Side-chain swaps in a minibinder against a RatA family toxin

The target was a type II toxin-antitoxin system RatA family toxin from Pseudomonadota, possibly a single domain of it: MRSIRRQHRVPYTPEQMFDLVNNVDAYPDFLHWCRSSSVERISDTEVVATLKVGTGGIHRSFTTRNRLTRPDEITMELVAGPFDAFSGSWVFSAAADGGCTVELNLAFEVSAAPLEMLFASIFEEMVHTQVAAFVSRAHDIYASVPDD

The starting design was a minibinder of 75 residues: MREEKIRLLIDFIKEITEEVREDPGLVSREDFLLFAFLLPVEVLENLDDFSGSEEEQREYFRSKFEEFKRRVRRQ

Predicted complex (target, then binder):
Amino acid sequence: MRSIRRQHRVPYTPEQMFDLVNNVDAYPDFLHWCRSSSVERISDTEVVATLKVGTGGIHRSFTTRNRLTRPDEITMELVAGPFDAFSGSWVFSAAADGGCTVELNLAFEVSAAPLEMLFASIFEEMVHTQVAAFVSRAHDIYASVPDD
Amino acid sequence: MREEKIRLLIDFIKEITEEVREDPGLVSREDFLLFAFLLPVEVLENLDDFSGSEEEQREYFRSKFEEFKRRVRRQ
């Protein structure tokens, strides 16, 4: 099993960052890889999210079961896919200066060692890019002050 | 079988990684990483649809990459 962890410090609250990441319906607006998204609400603390991931004529839908502990944590388990196991979490921790540390954790397992190594390499880079995309979105929506 | 398809996929991904490395403007890094992830996922989930000789499978992978390049470069 492989695991990947990345974190980033932002000047926004854990509540702001949790709500940003949990707003799956908005993903196609700012995530390059996300063509469409849908959310089924199971309860106040559990949703099923389906994302159409794609580029250049190749695409696939991925479905996760997400458990929500607002504002601290979103956990994700892949409902179906090519992995023997796939899970992740977003963790939002208050910083002493009033901001937030945003952490993304992924864990996965694939039965074929060369393919697992390939996916690990890809995910290491994509997780970095993913966190940066959410930070950029946070700047767009939380740092802006409309004059009107 | 499955192991053979995985070897073909890994070999192909290495090949196109070198192509992108040799031509940095060919496609964006993000688009390349998505393609390198999604192609194996598609192939492994549709194993019965990917029967044929090694050469036929390699031609399929190449055609998908050529189409991917055409589509993302239009952006």
């Amino acid at each position: 099993m492989r695991s990947i962890r990345r974190q980033h410090r932002v000047p926004y609250t854990p509540e702001q960052m949790f709500d940003l990441v949990n707003n799956v319906d908005a993903y196609p607006d700012f995530l390059h890889w996300c063509r469409s998204s849908s959310v089924e609400r199971i309860s106040d603390t559990e949703v099923v999210a389906t994302l159409k991931v794609g580029t250049g004529g190749i695409h696939r839908s991925f479905t996760t079961r997400n458990r929500l502990t607002r504002p601290d944590e979103i956990t994700m388990e892949l409902v179906a896919g090519p992995f023997d196991a796939f899970s992740g979490s977003w963790v939002f921790s208050a910083a002493a200066d009033g901001g937030c540390t945003v952490e993304l954790n992924l864990a996965f397992e694939v039965s074929a060692a060369p393919l697992e190594m390939l996916f690990a390499s890809i995910f290491e880079e994509m997780v970095h890019t993913q966190v940066a995309a959410f930070v950029s979105r946070a700047h767009d929506i939380y740092a802006s002050v409309p004059d009107d | 079988m499955r192991e053979e398809k995985i070897r073909l996929l890994i070999d192909f991904i290495k090949e196109i990684t070198e192509e992108v490395r040799e031509d940095p403007g060919l496609v964006s890094r993000e688009d390349f990483l998505l393609f390198a992830f999604l192609l194996p996922v598609e192939v492994l989930e549709n194993l019965d649809d990917f029967s044929g000789s090694e050469e036929e499978q390699r031609e399929y992978f190449r055609s998908k990459f050529e189409e991917f390049k055409r589509r993302v470069r239009r952006q």

The site combined a largely hydrophobic helical surface on the target (L115, L118, F119, I122, F123, M126) with strand residues V53, T55, I58 and F62, and offered polar partners in H32, R60 and E125. The binder laid its second helix across it, with further contacts from the first and third. Every structure and binding outcome here came from prediction, and nothing was measured. Each variant was made from the best design so far and compared with it.

The first swap was L44→R, at a second-helix leucine that rested against the target's L115. The variant was predicted to bind worse and was dropped. The arginine formed a hydrogen bond to the backbone of target P82 and a salt bridge with D84, while contacts elsewhere slipped. The polar links apparently did not repay the loss of hydrophobic packing.

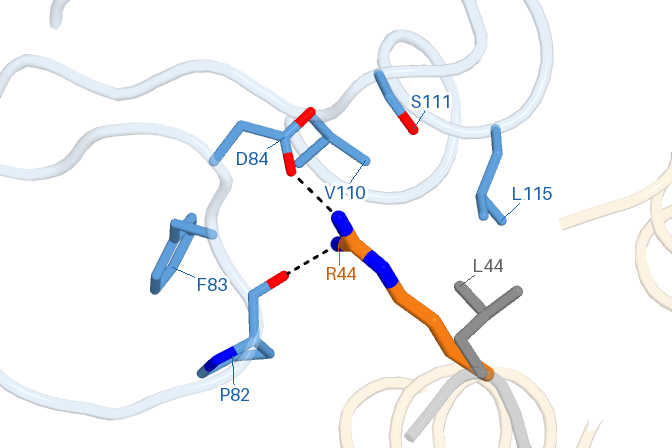
The L44→R swap, with the old side chain in gray, the new one in orange, and target residues including P82, D84 and L115 in blue. Here and below, any dashes link polar atoms that lie close in one sampled model; the text goes by what most predictions agree on, which may be fewer bonds.

In the first helix, I6→Y replaced an isoleucine that touched target A112. Predicted binding was weaker, so the isoleucine stayed. The tyrosine lay against target L115 instead, and the binder's I10 lost its contact with target L118, suggesting that the larger ring disturbed the way this helix sat.

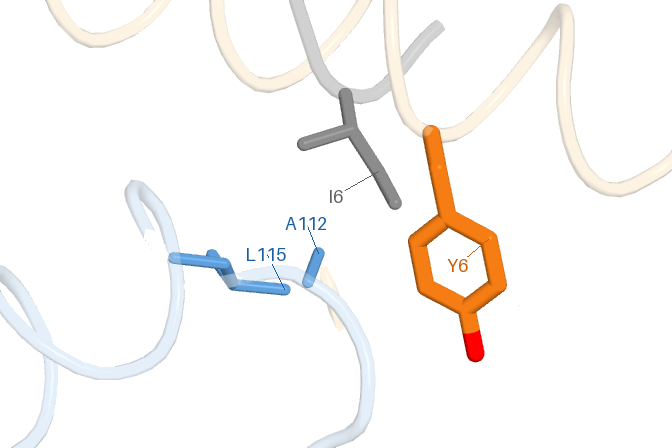
I6→Y beside target A112 and L115.

One variant combined R29→Y, F35→L and A36→L in the second helix. R29 had formed a salt bridge with target E125, F35 had covered target I58, and A36 had only grazed target L118 and I122. It scored far below the starting design. L36 now pressed on I122, but Y29 offered E125 a hydrogen bond without a charge, L35 hardly reached I58, and the binder's F37 lost I122. Crowding or lost contacts could each have contributed, and no single swap could be blamed.

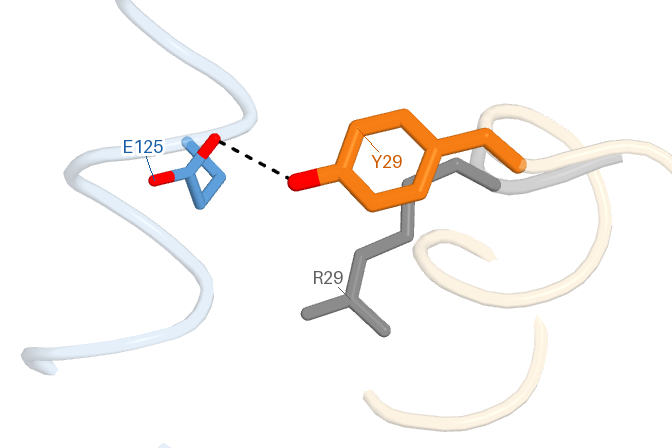
R29→Y with target E125.

F35→Y added a hydroxyl to the ring that lay on target I58. By the model, this variant was less likely to bind. The tyrosine still met I58, with a mixture of gains and losses elsewhere, so the contacts gave no clear explanation.

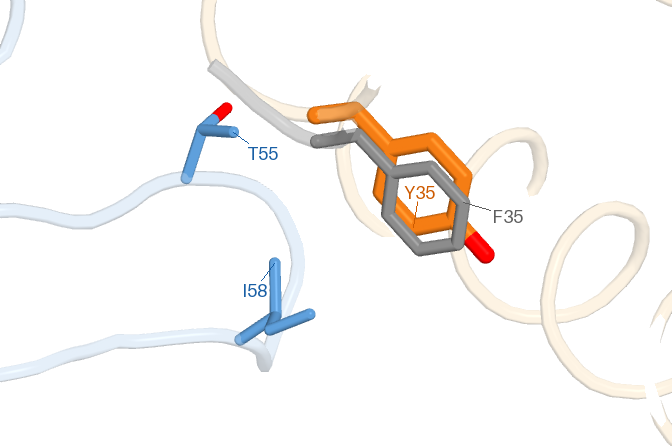
F35→Y near target T55 and I58.

L38→W changed a second-helix leucine nestled among the target's V53, G54, I58 and F62. The result was expected to be a much weaker binder. Tryptophan touched I58 and R60 but gave up the other strand contacts, and the binder's D31 lost its hydrogen bond to target T55. The indole was probably too large for the space that leucine filled.

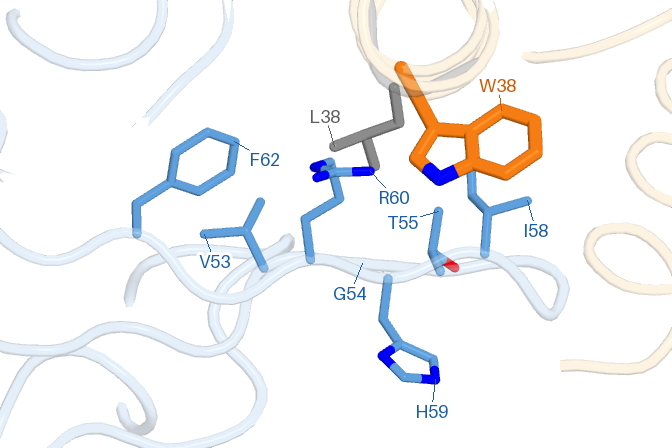
L38→W against target strand residues including V53, I58, R60 and F62.

In the third helix, F68→Y altered a ring that leaned on target T55. Predicted binding was about the same, and the swap was not kept. The tyrosine hydrogen-bonded to T55 and also reached target G56 and I58. A hydroxyl must shed water to make such a bond, which may be why the extra contacts brought no clear gain.

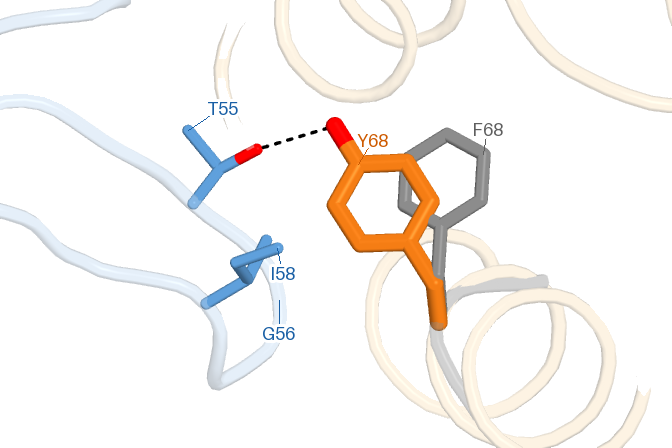
F68→Y with target T55, G56 and I58.

D23→N, R29→K and R71→E came together. D23 sat in a loop with no steady target contact, R29 paired with target E125, and R71, in the third helix, lay over target G56 and G57. The variant scored level with the starting design, which remained the best design so far. Lysine preserved the salt bridge and glutamate still touched G56, so neither arginine seemed specifically required.

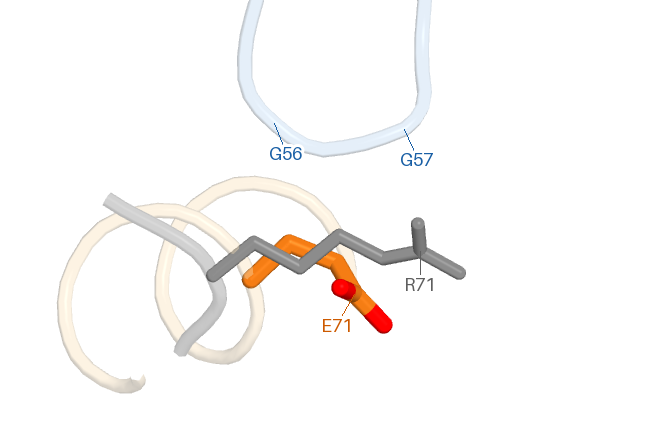
R71→E next to target G56 and G57.

P40→A replaced a proline within the second helix that touched target F119. This variant was predicted to bind better and became the best design so far. Alanine kept the F119 contact while its neighbours shifted: the binder's F37 traded target F83 for M126, and its V41 traded target P82 for F83. Proline lacks the backbone NH needed for helical hydrogen bonding, so alanine may have let the helix settle more comfortably on the site.

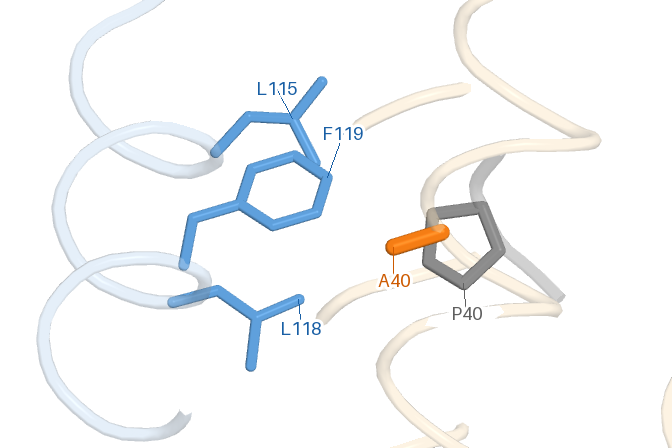
P40→A among target L115, L118 and F119.

With A40 in place, F37→L exchanged a second-helix ring that contacted the target's F62, F119, F123 and M126. There was little change in predicted binding, and phenylalanine was retained. Leucine lost F62 but held the others, which suggested that this hydrophobic cluster did not require an aromatic partner.

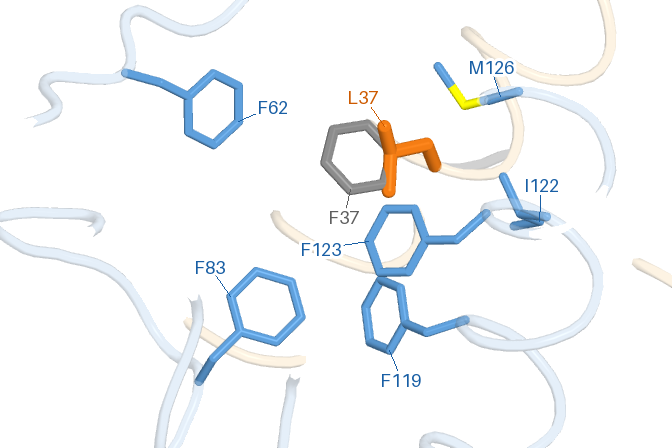
F37→L surrounded by target residues including F62, F119, F123 and M126.

Q75→E changed the binder's C-terminal residue, which had no lasting contact with the target. It scored about the same and was set aside. The glutamate found no steady partner either.

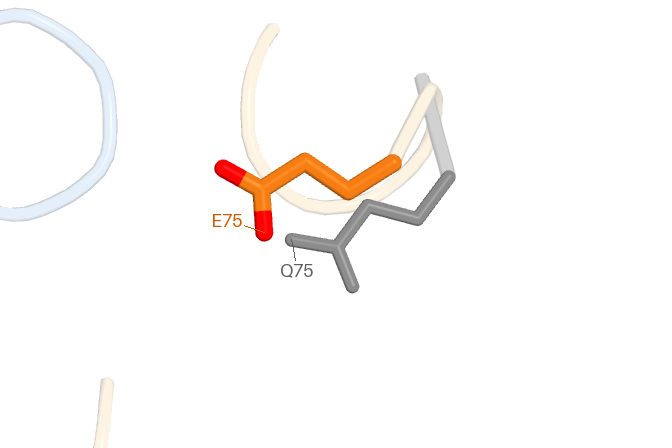
Q75→E, with no target residue close enough to draw.

Next came K5→L, L33→I and L34→T. K5, in the first helix, made no steady target contact. In the second, L33 touched target I122 and E125, and L34 touched target W33, T55 and M126. Predicted binding was stronger, and all three swaps were carried forward alongside A40. L5 stayed clear of the target, I33 added target M126, T34 kept only target T55, and the binder's E30 gained target T129. A smaller residue at 34 may have let the helix seat differently, but the swaps were never tested separately, so the gain belonged to the set.

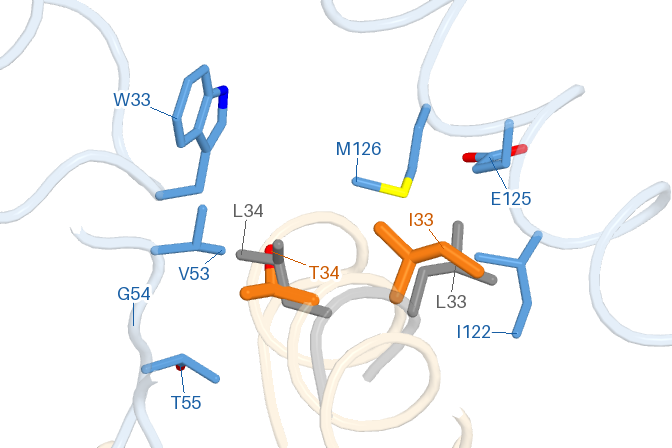
L34→T and L33→I with target residues including W33, T55, I122, E125 and M126.

At the binder's N terminus, M1→N replaced a methionine with no regular partner on the target. The variant was about as likely to bind, by the model, and was not adopted. Asparagine likewise stayed out of the interface.

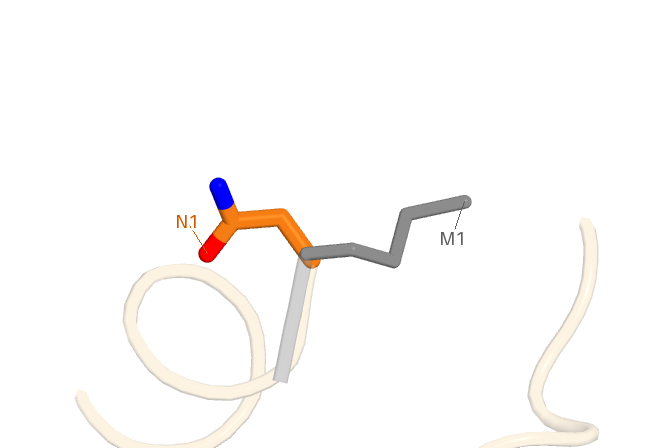
M1→N, with no target residue near enough to show.

Q75→E was then tried on the updated design, where the glutamine still lacked a steady contact. Predicted binding was again essentially unchanged, and glutamine stayed. This time the glutamate brushed target R35 and G56, presumably too lightly to matter.

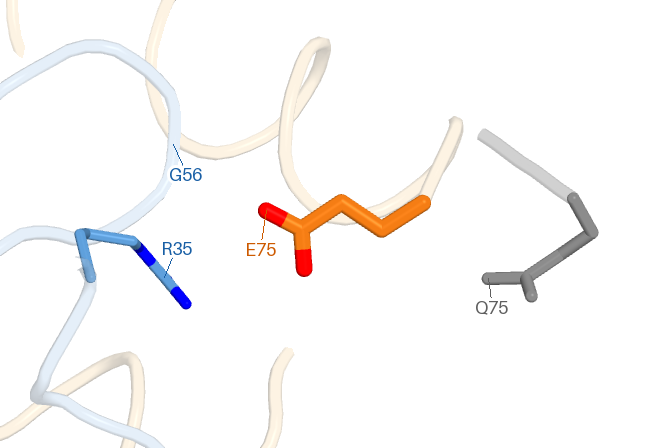
Q75→E near target R35 and G56, with the old binder laid onto the new pose.

A40→S, L44→E and E45→M were made together in the second helix. A40 touched target F119, L44 by now sat among target P82, F83, V110, L115 and F119, and E45 touched target P82 and formed a salt bridge with R60. The variant scored below the best design so far. Serine still met F119, but E44 lost F83 and V110, and M45 kept its neighbours without the salt bridge. A charge in a hydrophobic patch and a missing ion pair were both plausible costs, the former echoing L44→R.

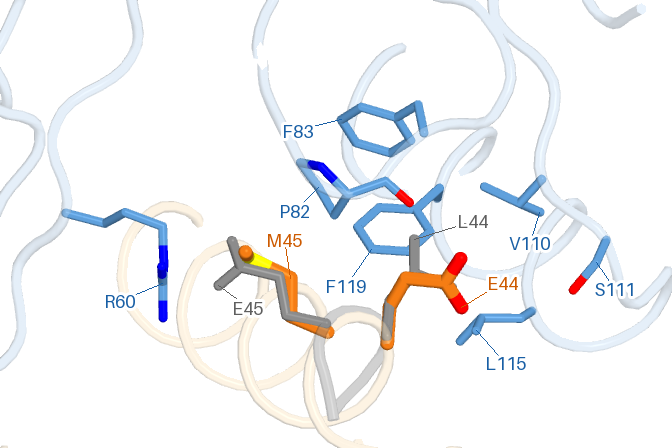
L44→E and E45→M with target residues including R60, P82, F83, V110 and L115.

Another variant carried R29→K, L38→A and E42→F. R29 paired with target E125, L38 fitted against target V53, I58, H59 and F62, and E42 only skimmed I58. It was predicted to bind far worse. Lysine kept the salt bridge and F42 lay on target I58 and R60, but A38 reached only I58. Since R29→K had been tolerated earlier, the space vacated at 38 was a likely cause, although F42 could not be cleared.

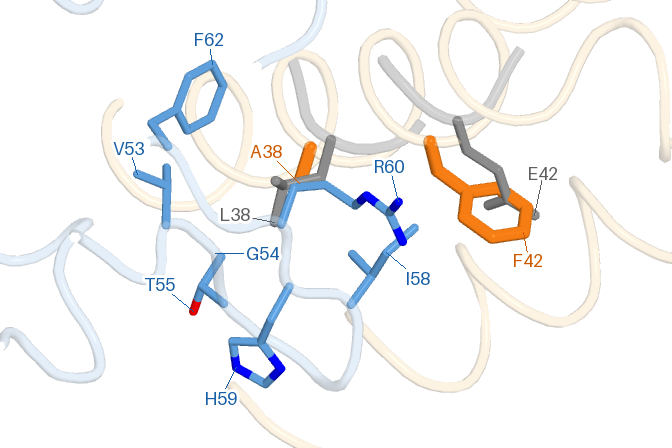
L38→A and E42→F beside target residues including V53, I58, H59, R60 and F62.

F37→V replaced the ring then lying against target F62, F119, I122, F123 and M126. This variant was expected to be a weaker binder. Valine made only glancing contact with I122 and F123. Given that leucine had served here, valine was probably too short to reach into the cluster, and its β-branching may also have suited the helix less well.

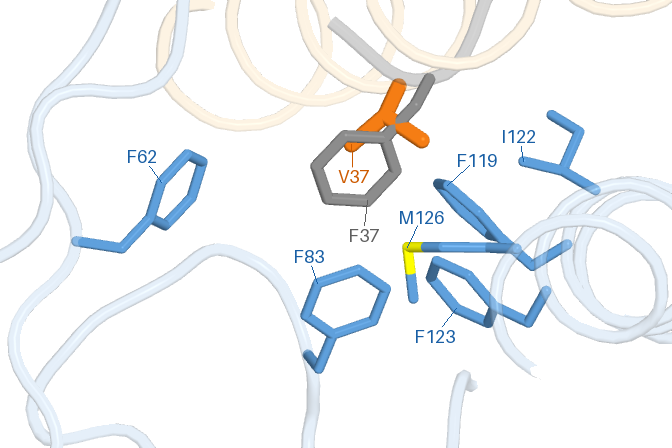
F37→V facing target residues including F62, F119, I122, F123 and M126.

E30→D, F37→R and R71→E changed a glutamate that touched target H32 and T129, the ring in the target's hydrophobic cluster, and the arginine over target G56 and G57. By the model, this variant was far less likely to bind. It could not be placed reliably on the target, so there were no new contacts to read. R71→E had been tolerated before, and burying a charge at 37 was the natural suspect, though the effect of E30→D was unknown.

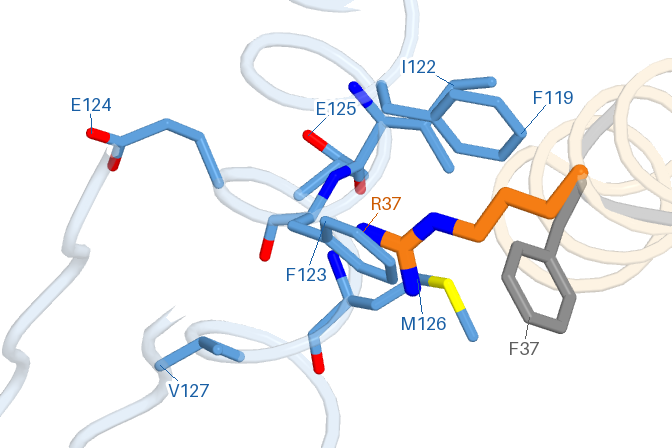
F37→R with target residues including F119, I122, F123 and M126, the variant laid onto the earlier design's pose.

The best design overall carried K5→L, L33→I, L34→T and P40→A. It had a confidently modelled interface and was predicted to bind far better than the start.

Its sequence was: MREELIRLLIDFIKEITEEVREDPGLVSREDFITFAFLLAVEVLENLDDFSGSEEEQREYFRSKFEEFKRRVRRQ

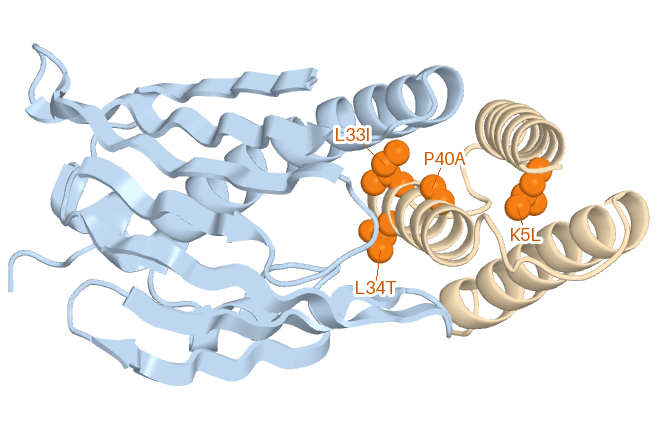
The whole final complex, with the target in pale blue, the binder in pale orange and the side chains that differ from the start as orange spheres.

Against this target, the predictions favored a second helix bearing well-fitted hydrophobic side chains at binder positions 37, 38 and 44. Position 37 needed enough reach for target F119, F123 and M126, which phenylalanine and leucine had and valine lacked. Position 38 did best with leucine against the target's strands, as variants with tryptophan or alanine scored far below it. Leucine also suited 44, where variants with either charge lost ground, and phenylalanine was preferred to tyrosine at 35. Alanine was favored over proline at 40, and I33 and T34 were favored as a set with L5.

Around that core, the best design kept salt bridges from binder R29 to target E125, where lysine also appeared acceptable, and from binder E45 to target R60. Binder D31 hydrogen-bonded to target H32 and T55, though it was never varied. Aliphatic residues of the first helix covered target P114, L115 and L118, and tyrosine was disfavored at binder position 6. Swaps at the chain ends and an added hydrogen bond at 68 made little predicted difference. Above all, the predictions argued against putting charge into the hydrophobic core or sharply changing the size of the side chains that filled it.